# Swapping residues in a minibinder against Mini-circle protein

The target is Mini-circle protein.

Target sequence: MNSSVPGQRVLVQLLLEKFDQLVDTVHGIPDELVNFTLPAQASNSPVQILVHCCGMMRRWSSTVNLGVAVPRDRDAEFSAQMEKQDALKLADATRTAFIADLSHTRMHQPPAATLPGRESEYWMGTCEGVLLHVFEELCQHLGHLEITRDVLGLRAS

Starting binder: MFKLTADERKRIKDRYMERFKKEYKQLVKIYRALREEYEEEDEDGGGDDFEEVFPVLVSILLQYLRYYRQLLKQMS

A model of the two together, with the target as the first chain:
Amino acid sequence: MNSSVPGQRVLVQLLLEKFDQLVDTVHGIPDELVNFTLPAQASNSPVQILVHCCGMMRRWSSTVNLGVAVPRDRDAEFSAQMEKQDALKLADATRTAFIADLSHTRMHQPPAATLPGRESEYWMGTCEGVLLHVFEELCQHLGHLEITRDVLGLRAS
Amino acid sequence: MFKLTADERKRIKDRYMERFKKEYKQLVKIYRALREEYEEEDEDGGGDDFEEVFPVLVSILLQYLRYYRQLLKQMS
Repeated sequence: MNSSVPGQRVLVQLLLEKFDQLVDTVHGIPDELVNFTLPAQASNSPVQILVHCCGMMRRWSSTVNLGVAVPRDRDAEFSAQMEKQDALKLADATRTAFIADLSHTRMHQPPAATLPGRESEYWMGTCEGVLLHVFEELCQHLGHLEITRDVLGLRAS
Repeated sequence: MFKLTADERKRIKDRYMERFKKEYKQLVKIYRALREEYEEEDEDGGGDDFEEVFPVLVSILLQYLRYYRQLLKQMS
């Protein structure tokens, strides 16, 4: 049973909107550029950013909030190289799974699990706090992605 | 090779500053909506909204600035 209150509906709506902005941004990057990494320390390709966001979202929405483990290899996310269409298929599957996680989430309750080293974070008190952290991460990665896209576009032409 | 012109730097900076403005409004909307879930008496006209979203907004801004500075180092 999906039980939504207005505040939870707003959070879910904006989470999905932000993820969709990431996906749309990757979709709009030419196939030949989508796996390029800028020559900057800690820079990632558009595909790597999207794949990382997929892993990050599911770790918080499933492994942490629901206590249902999702396999994740964070290092593999930041070394990913994929056809754009394969990355978009992954994002679509992630979106569907994330929505299912949200439908089972008891927003006001503590997360079912914690992550080593993150137990004392101010947002770990409730599942909705964890999801606010996901929103923060999506905002950060969208910003990184758009800067990366802009620079790639300027240098490719 | 990857050096950004002054105009290019300005356009990129303007774009991420505009995103910040939108994200501030989005965070305020989220926090207000979540606050109503707890059935709190609403008495503040706006002062607490900034304090509630400020840590998240600062985190986002610092990540953008860090990435942008790293790009400038490599693109100079």

All structures and binding effects here are predictions drawn from computer-modelled interfaces, not measurements.

## K22Q + Y67F

The binder's Lys22, in helix 1, had no steady partner, while Tyr67, in helix 2, rested against the target's His144. This variant ranked higher and became the template, the running best on which further swaps were made. Phe67 reached the target's Ile147 as well as His144, and Gln22 brushed its Lys18 and Gln21. Losing the hydroxyl may have suited a partly nonpolar site, though removing a positive charge near Lys18 could also have helped.

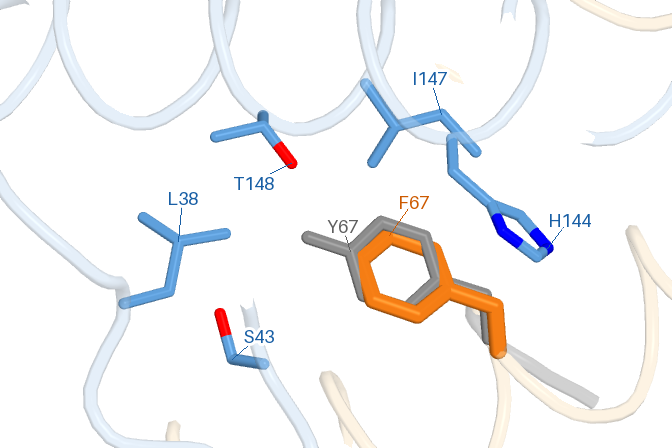
Y67F near the target's His144 and Ile147, with the old side chain gray, the new one orange and target residues blue. These views use one predicted model apiece and draw its polar contacts as dashes; the text follows the consensus of the predictions, so the two can differ.

## R19H + F67W

Arg19, in helix 1, formed a salt bridge with the target's Glu146 and touched Leu142, while Phe67 lay against His144 and Ile147. The predicted loss was large, and the variant could not be placed on the target with confidence. Histidine is shorter than arginine and mostly neutral, and tryptophan may have been too bulky, but there were no reliable contacts to test either idea.

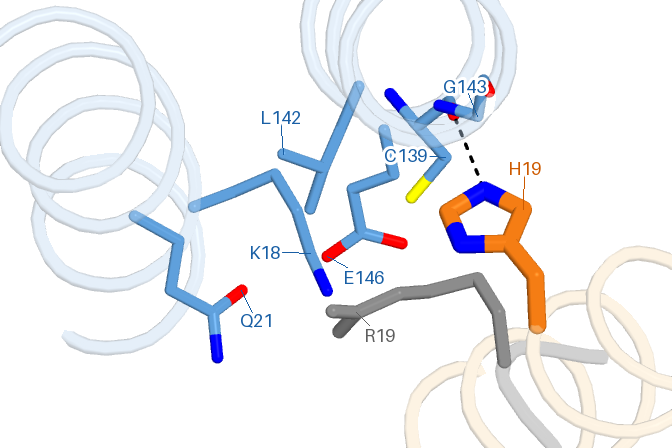
R19H near the target's Leu142 and Glu146.

## E23D + E37R

In helix 1, Glu23 paired with the target's Lys18, and Glu37 hydrogen-bonded to its His108 while sitting near the like-charged Glu128. The ranking hardly moved, so the template stayed. Asp23 kept the Lys18 pairing, and Arg37 formed a salt bridge with Glu128. That bridge brought no net benefit, perhaps because ordering a long, flexible side chain has its own cost.

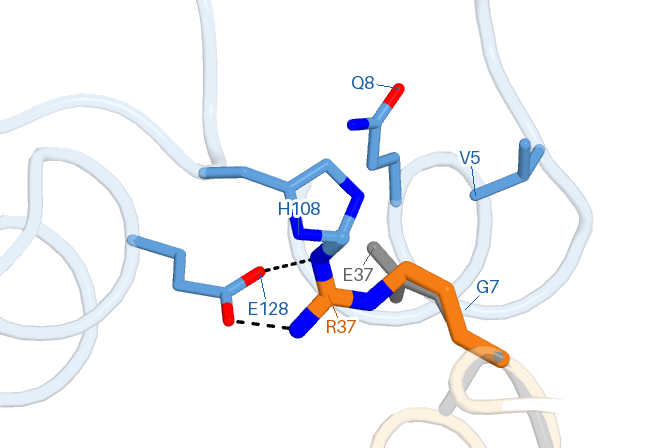
E37R near the target's His108 and Glu128.

## I30V + Y64L

The binder's Ile30 covered the target's Leu11, Leu14 and Phe135. Tyr64, on the other helix, hydrogen-bonded to the backbone of target Cys139 and lay over Gly143. Together the swaps were predicted to weaken binding greatly. Val30 held only Leu11, and Leu64 touched Cys139 without the hydrogen bond. Both smaller side chains probably left the interface underfilled.

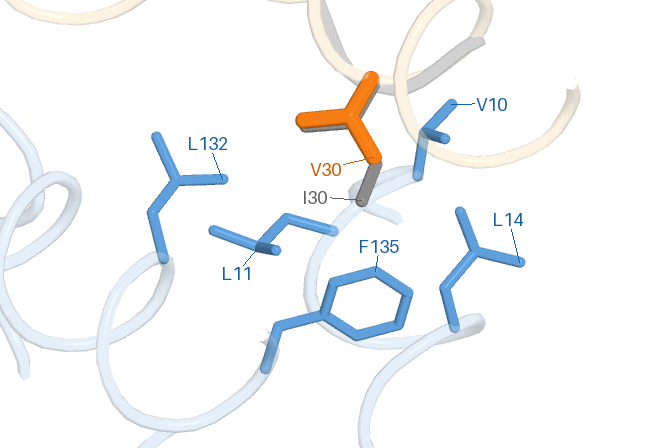
I30V near the target's Leu11, Leu14 and Phe135.

## E23D + E37S

The template still had Glu23 paired with the target's Lys18, and Glu37 against its Val5 and His108, near Glu128. This combination was a predicted gain and became the template. Asp23 preserved the salt bridge, while Ser37 hydrogen-bonded to the backbone of target Gly7. Since E23D had also accompanied E37R, the comparison favored serine over arginine. A small polar residue probably avoided charge repulsion without adding bulk.

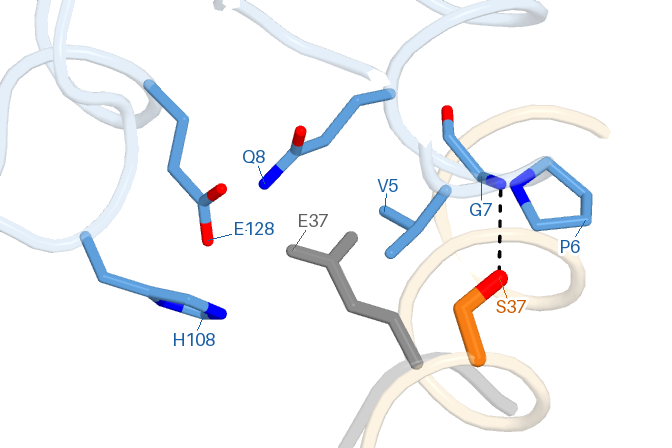
E37S near the target's Val5, Gly7 and Glu128.

## K3Y + R19K

Lys3, in the binder's opening loop, bonded through its backbone to the target's Arg155, and Arg19 bridged to Glu146. The variant ranked lower. Tyr3 kept the backbone bond, but Lys19 lost the salt bridge and hydrogen-bonded to the target's Cys139 backbone instead. Positive charge alone apparently could not replace arginine's reach and broad guanidinium group.

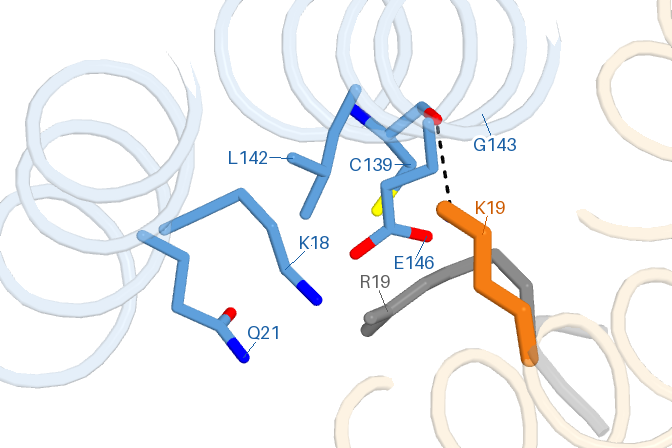
R19K near the target's Cys139 and Glu146.

## K29M + S59E

Lys29 leaned on the target's Val10, and Ser59, in helix 2, hydrogen-bonded to its Glu136 and Gln140. These swaps were expected to hurt. Both new side chains only grazed the target, and the serine's hydrogen bonds disappeared. Placing Glu59 beside the target's Glu136 probably added repulsion too.

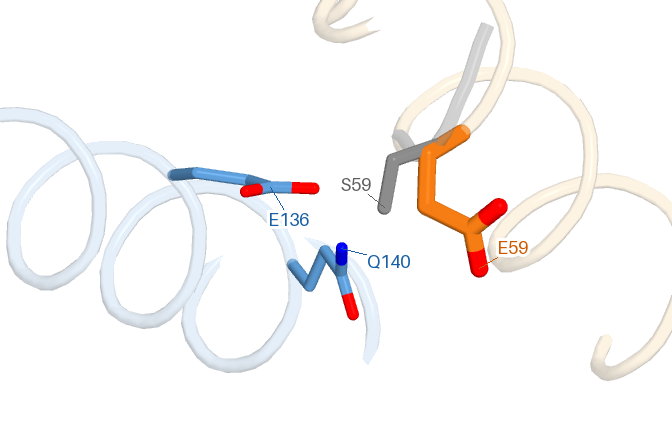
S59E near the target's Glu136 and Gln140.

## F2Y + D23S

Phe2, in the opening loop, lightly touched the target's Pro39 and Arg155, while Asp23 paired with Lys18. The result was a predicted loss. Tyr2 settled more firmly against its neighbors, but Ser23 kept only its contact with target Cys139. The missing salt bridge was the likelier cause.

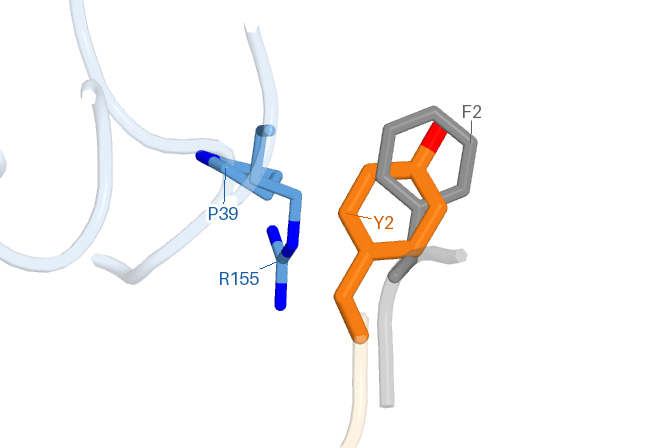
F2Y near the target's Pro39 and Arg155.

## Q63G + F67Q

In helix 2, Gln63 lay against the target's Gln140 and made a backbone hydrogen bond with His144, while Phe67 covered His144 and Ile147. Changing both was predicted to be harmful. The replacements made only glancing contact, and Gln67 no longer reached Ile147. Losing the ring probably cost nonpolar burial, and glycine may have loosened the helix.

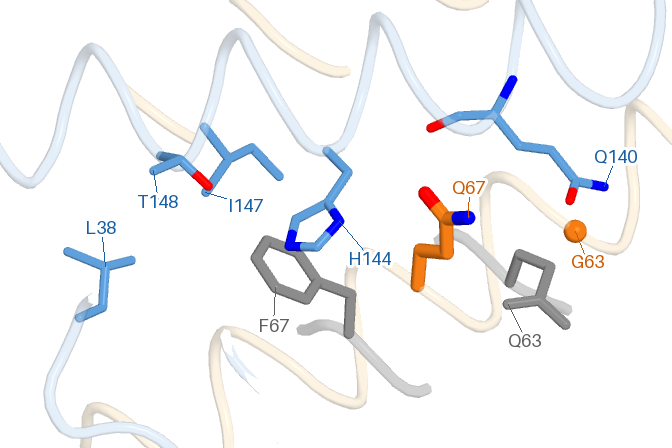
F67Q and Q63G near the target's Gln140, His144 and Ile147.

## I12V + R15F

Early in helix 1, Ile12 touched the target's Ile147, and Arg15 formed a salt bridge with Asp150. This variant ranked far lower. Val12 still met Ile147, and Phe15 lay against Glu146 and Ile147, but the bridge was gone. A nonpolar ring likely suited this acidic spot poorly, although the shorter valine may have contributed.

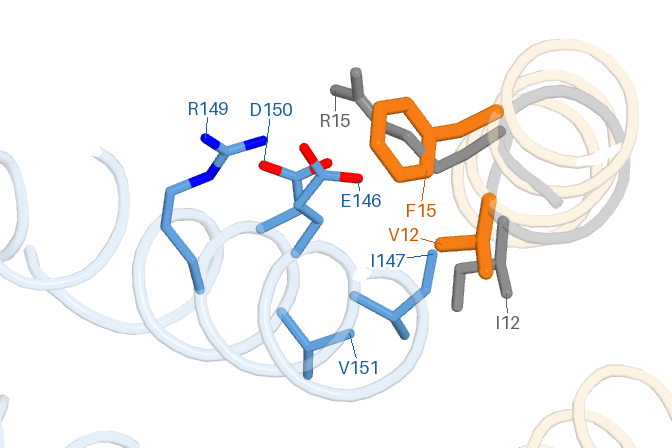
R15F and I12V near the target's Glu146, Ile147 and Asp150.

## Y31R + Q74E

Tyr31, in helix 1, only skimmed the target's Leu132, and Gln74, at the end of helix 2, touched its Ala40. The swaps were predicted to strengthen binding, and both entered the template. Arg31 remained peripheral, whereas Glu74 hydrogen-bonded to the backbone of target Gln41, plausibly because a carboxylate is a strong acceptor. Elsewhere, binder Arg11 gained a salt bridge with target Asp150.

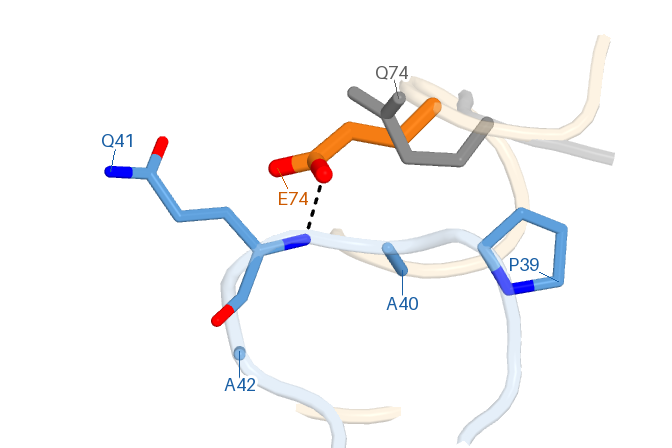
Q74E near the target's Ala40 and Gln41.

## Q26M + K29R

Midway along helix 1, Gln26 touched the target's Leu14 and Phe135 and hydrogen-bonded to Lys18, while Lys29 lay on Val10 and Leu14. The pair was predicted to be harmless but no better, and was not kept. Met26 traded the hydrogen bond for packing against the target's Glu17 and Lys18, and Arg29 let go of Val10. The gains and losses may have cancelled.

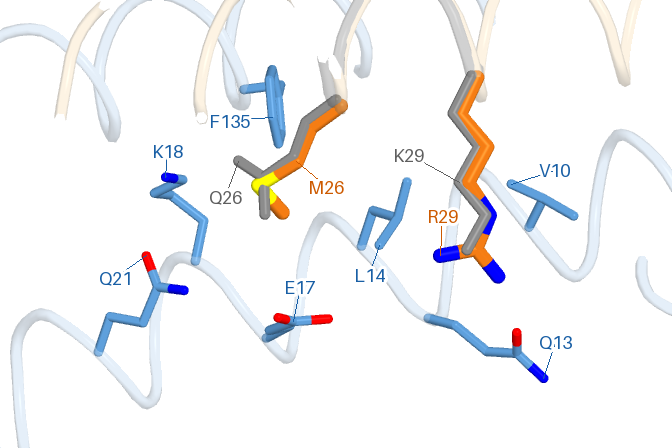
Q26M and K29R near the target's Val10, Leu14 and Lys18.

## Y38N + V56L

Tyr38, late in helix 1, hydrogen-bonded to the target's Gln8 and Glu128 and rested on His108. Val56, in helix 2, touched its Glu136. The variant ranked below the template. Leu56 added contact with target Leu132, but Asn38 managed only a hydrogen bond to His108. Asparagine was probably too short to reproduce tyrosine's packing and bonding.

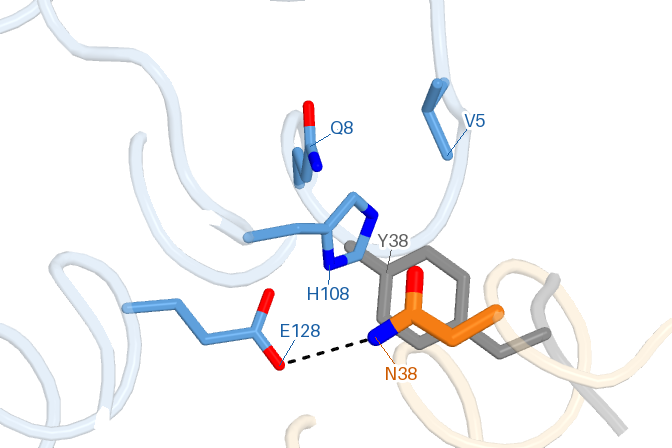
Y38N near the target's Gln8, His108 and Glu128.

## Q26D + L34Y

The binder's Gln26 hydrogen-bonded to the target's Lys18, and Leu34 lay against its Gly7, Gln8 and Glu128. Predicted binding was essentially unchanged, so the template stood. Asp26 formed a salt bridge with Lys18, and Tyr34 added a hydrogen bond to Glu128. Desolvation costs may have offset these bonds, as may the loss of binder Arg11's bridge to target Asp150.

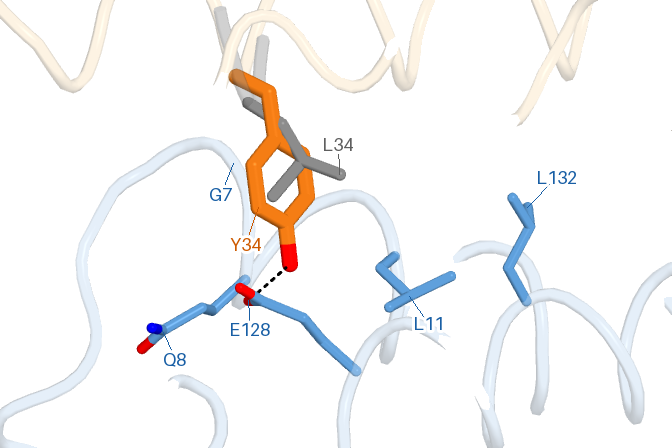
L34Y near the target's Gly7, Gln8 and Glu128.

## F67A + E74F

Phe67 now touched the target's Ala42, Ser43, His144 and Ile147, and Glu74 bonded to its Gln41 backbone. Replacing both was expected to hurt badly. Ala67 retained only His144, and Phe74 only Ala40. Removing the ring at 67 probably left a gap, while the new ring at 74 could not replace the hydrogen bond.

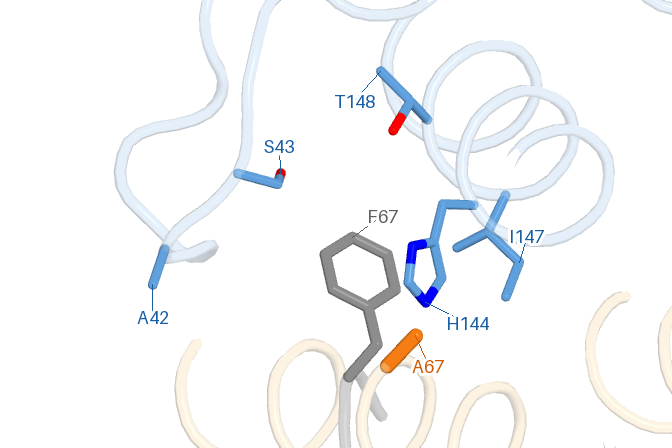
F67A near the target's Ala42, Ser43, His144 and Ile147.

## L4M + E74Q

Leu4, in the opening loop, grazed the target's Arg155, while Glu74 held its Gln41 backbone. This partial reversion ranked lower. Met4 reached target Leu154, but Gln74 lay against Pro39 and Ala40 without the hydrogen bond. That supported a role for glutamate, although binder Glu8 also lost its salt bridge to Arg155.

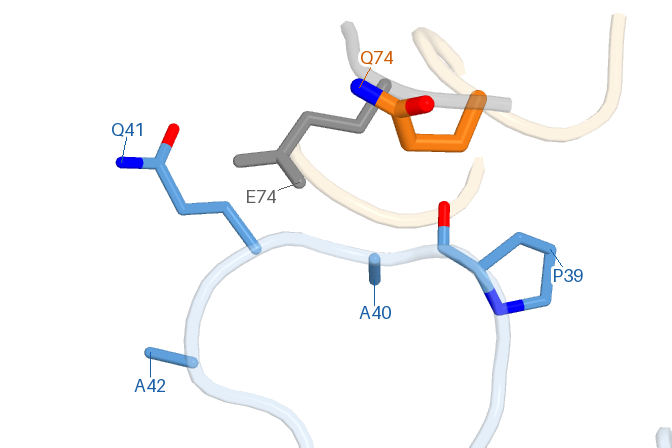
E74Q near the target's Pro39, Ala40 and Gln41.

## Y38V + E74A

Tyr38 bonded to the target's Gln8 and Glu128, and Glu74 to its Gln41 backbone. Predicted binding weakened. Val38 had no lasting contact, and Ala74 merely touched the target's Pro39 and Ala40. Losing polar anchors on both helices was the likely reason.

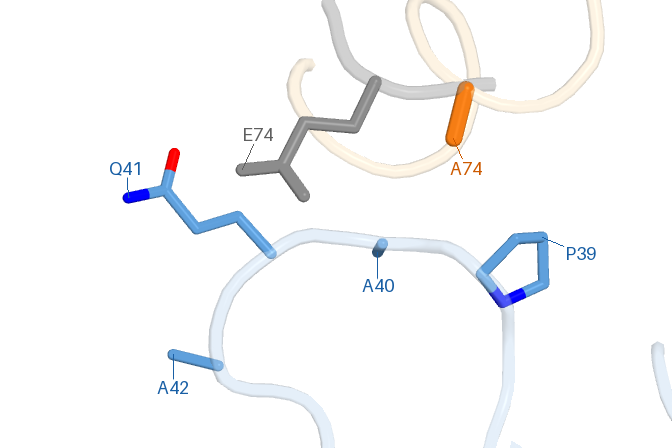
E74A near the target's Pro39, Ala40 and Gln41.

## The resulting design

The best design carried K22Q + E23D + Y31R + E37S + Y67F + Q74E. It ranked far higher than the start, with a confidently predicted interface.

Final binder: MFKLTADERKRIKDRYMERFKQDYKQLVKIRRALRESYEEEDEDGGGDDFEEVFPVLVSILLQYLRFYRQLLKEMS

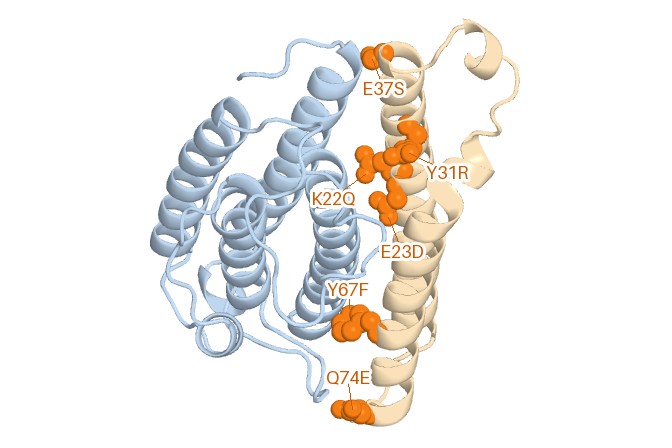
The whole final complex, with the target pale blue, the binder pale orange and changed side chains as orange spheres.

## What this target wants

The predictions favored well-fitted nonpolar side chains: binder Ile30 on the target's Leu11, Leu14 and Phe135, and binder Phe67 on its His144 and Ile147. Around them, they favored arginines at binder positions 15 and 19, facing Asp150 and Glu146, and an acid at 23, facing Lys18.

The preferred hydrogen bonds ran from the binder's Ser37, Tyr64 and Glu74 to the target's backbone, and from its Tyr38 and Ser59 to target side chains. Binder positions 26 and 34 appeared more tolerant.

Because swaps came in pairs, these assignments remain inferences. The predictions argued against shrinking binder residues 30, 38 or 64, replacing Phe67 with a much smaller, polar or bulkier residue, breaking the salt bridges at 15, 19 or 23, and putting an acid beside the target's Glu136.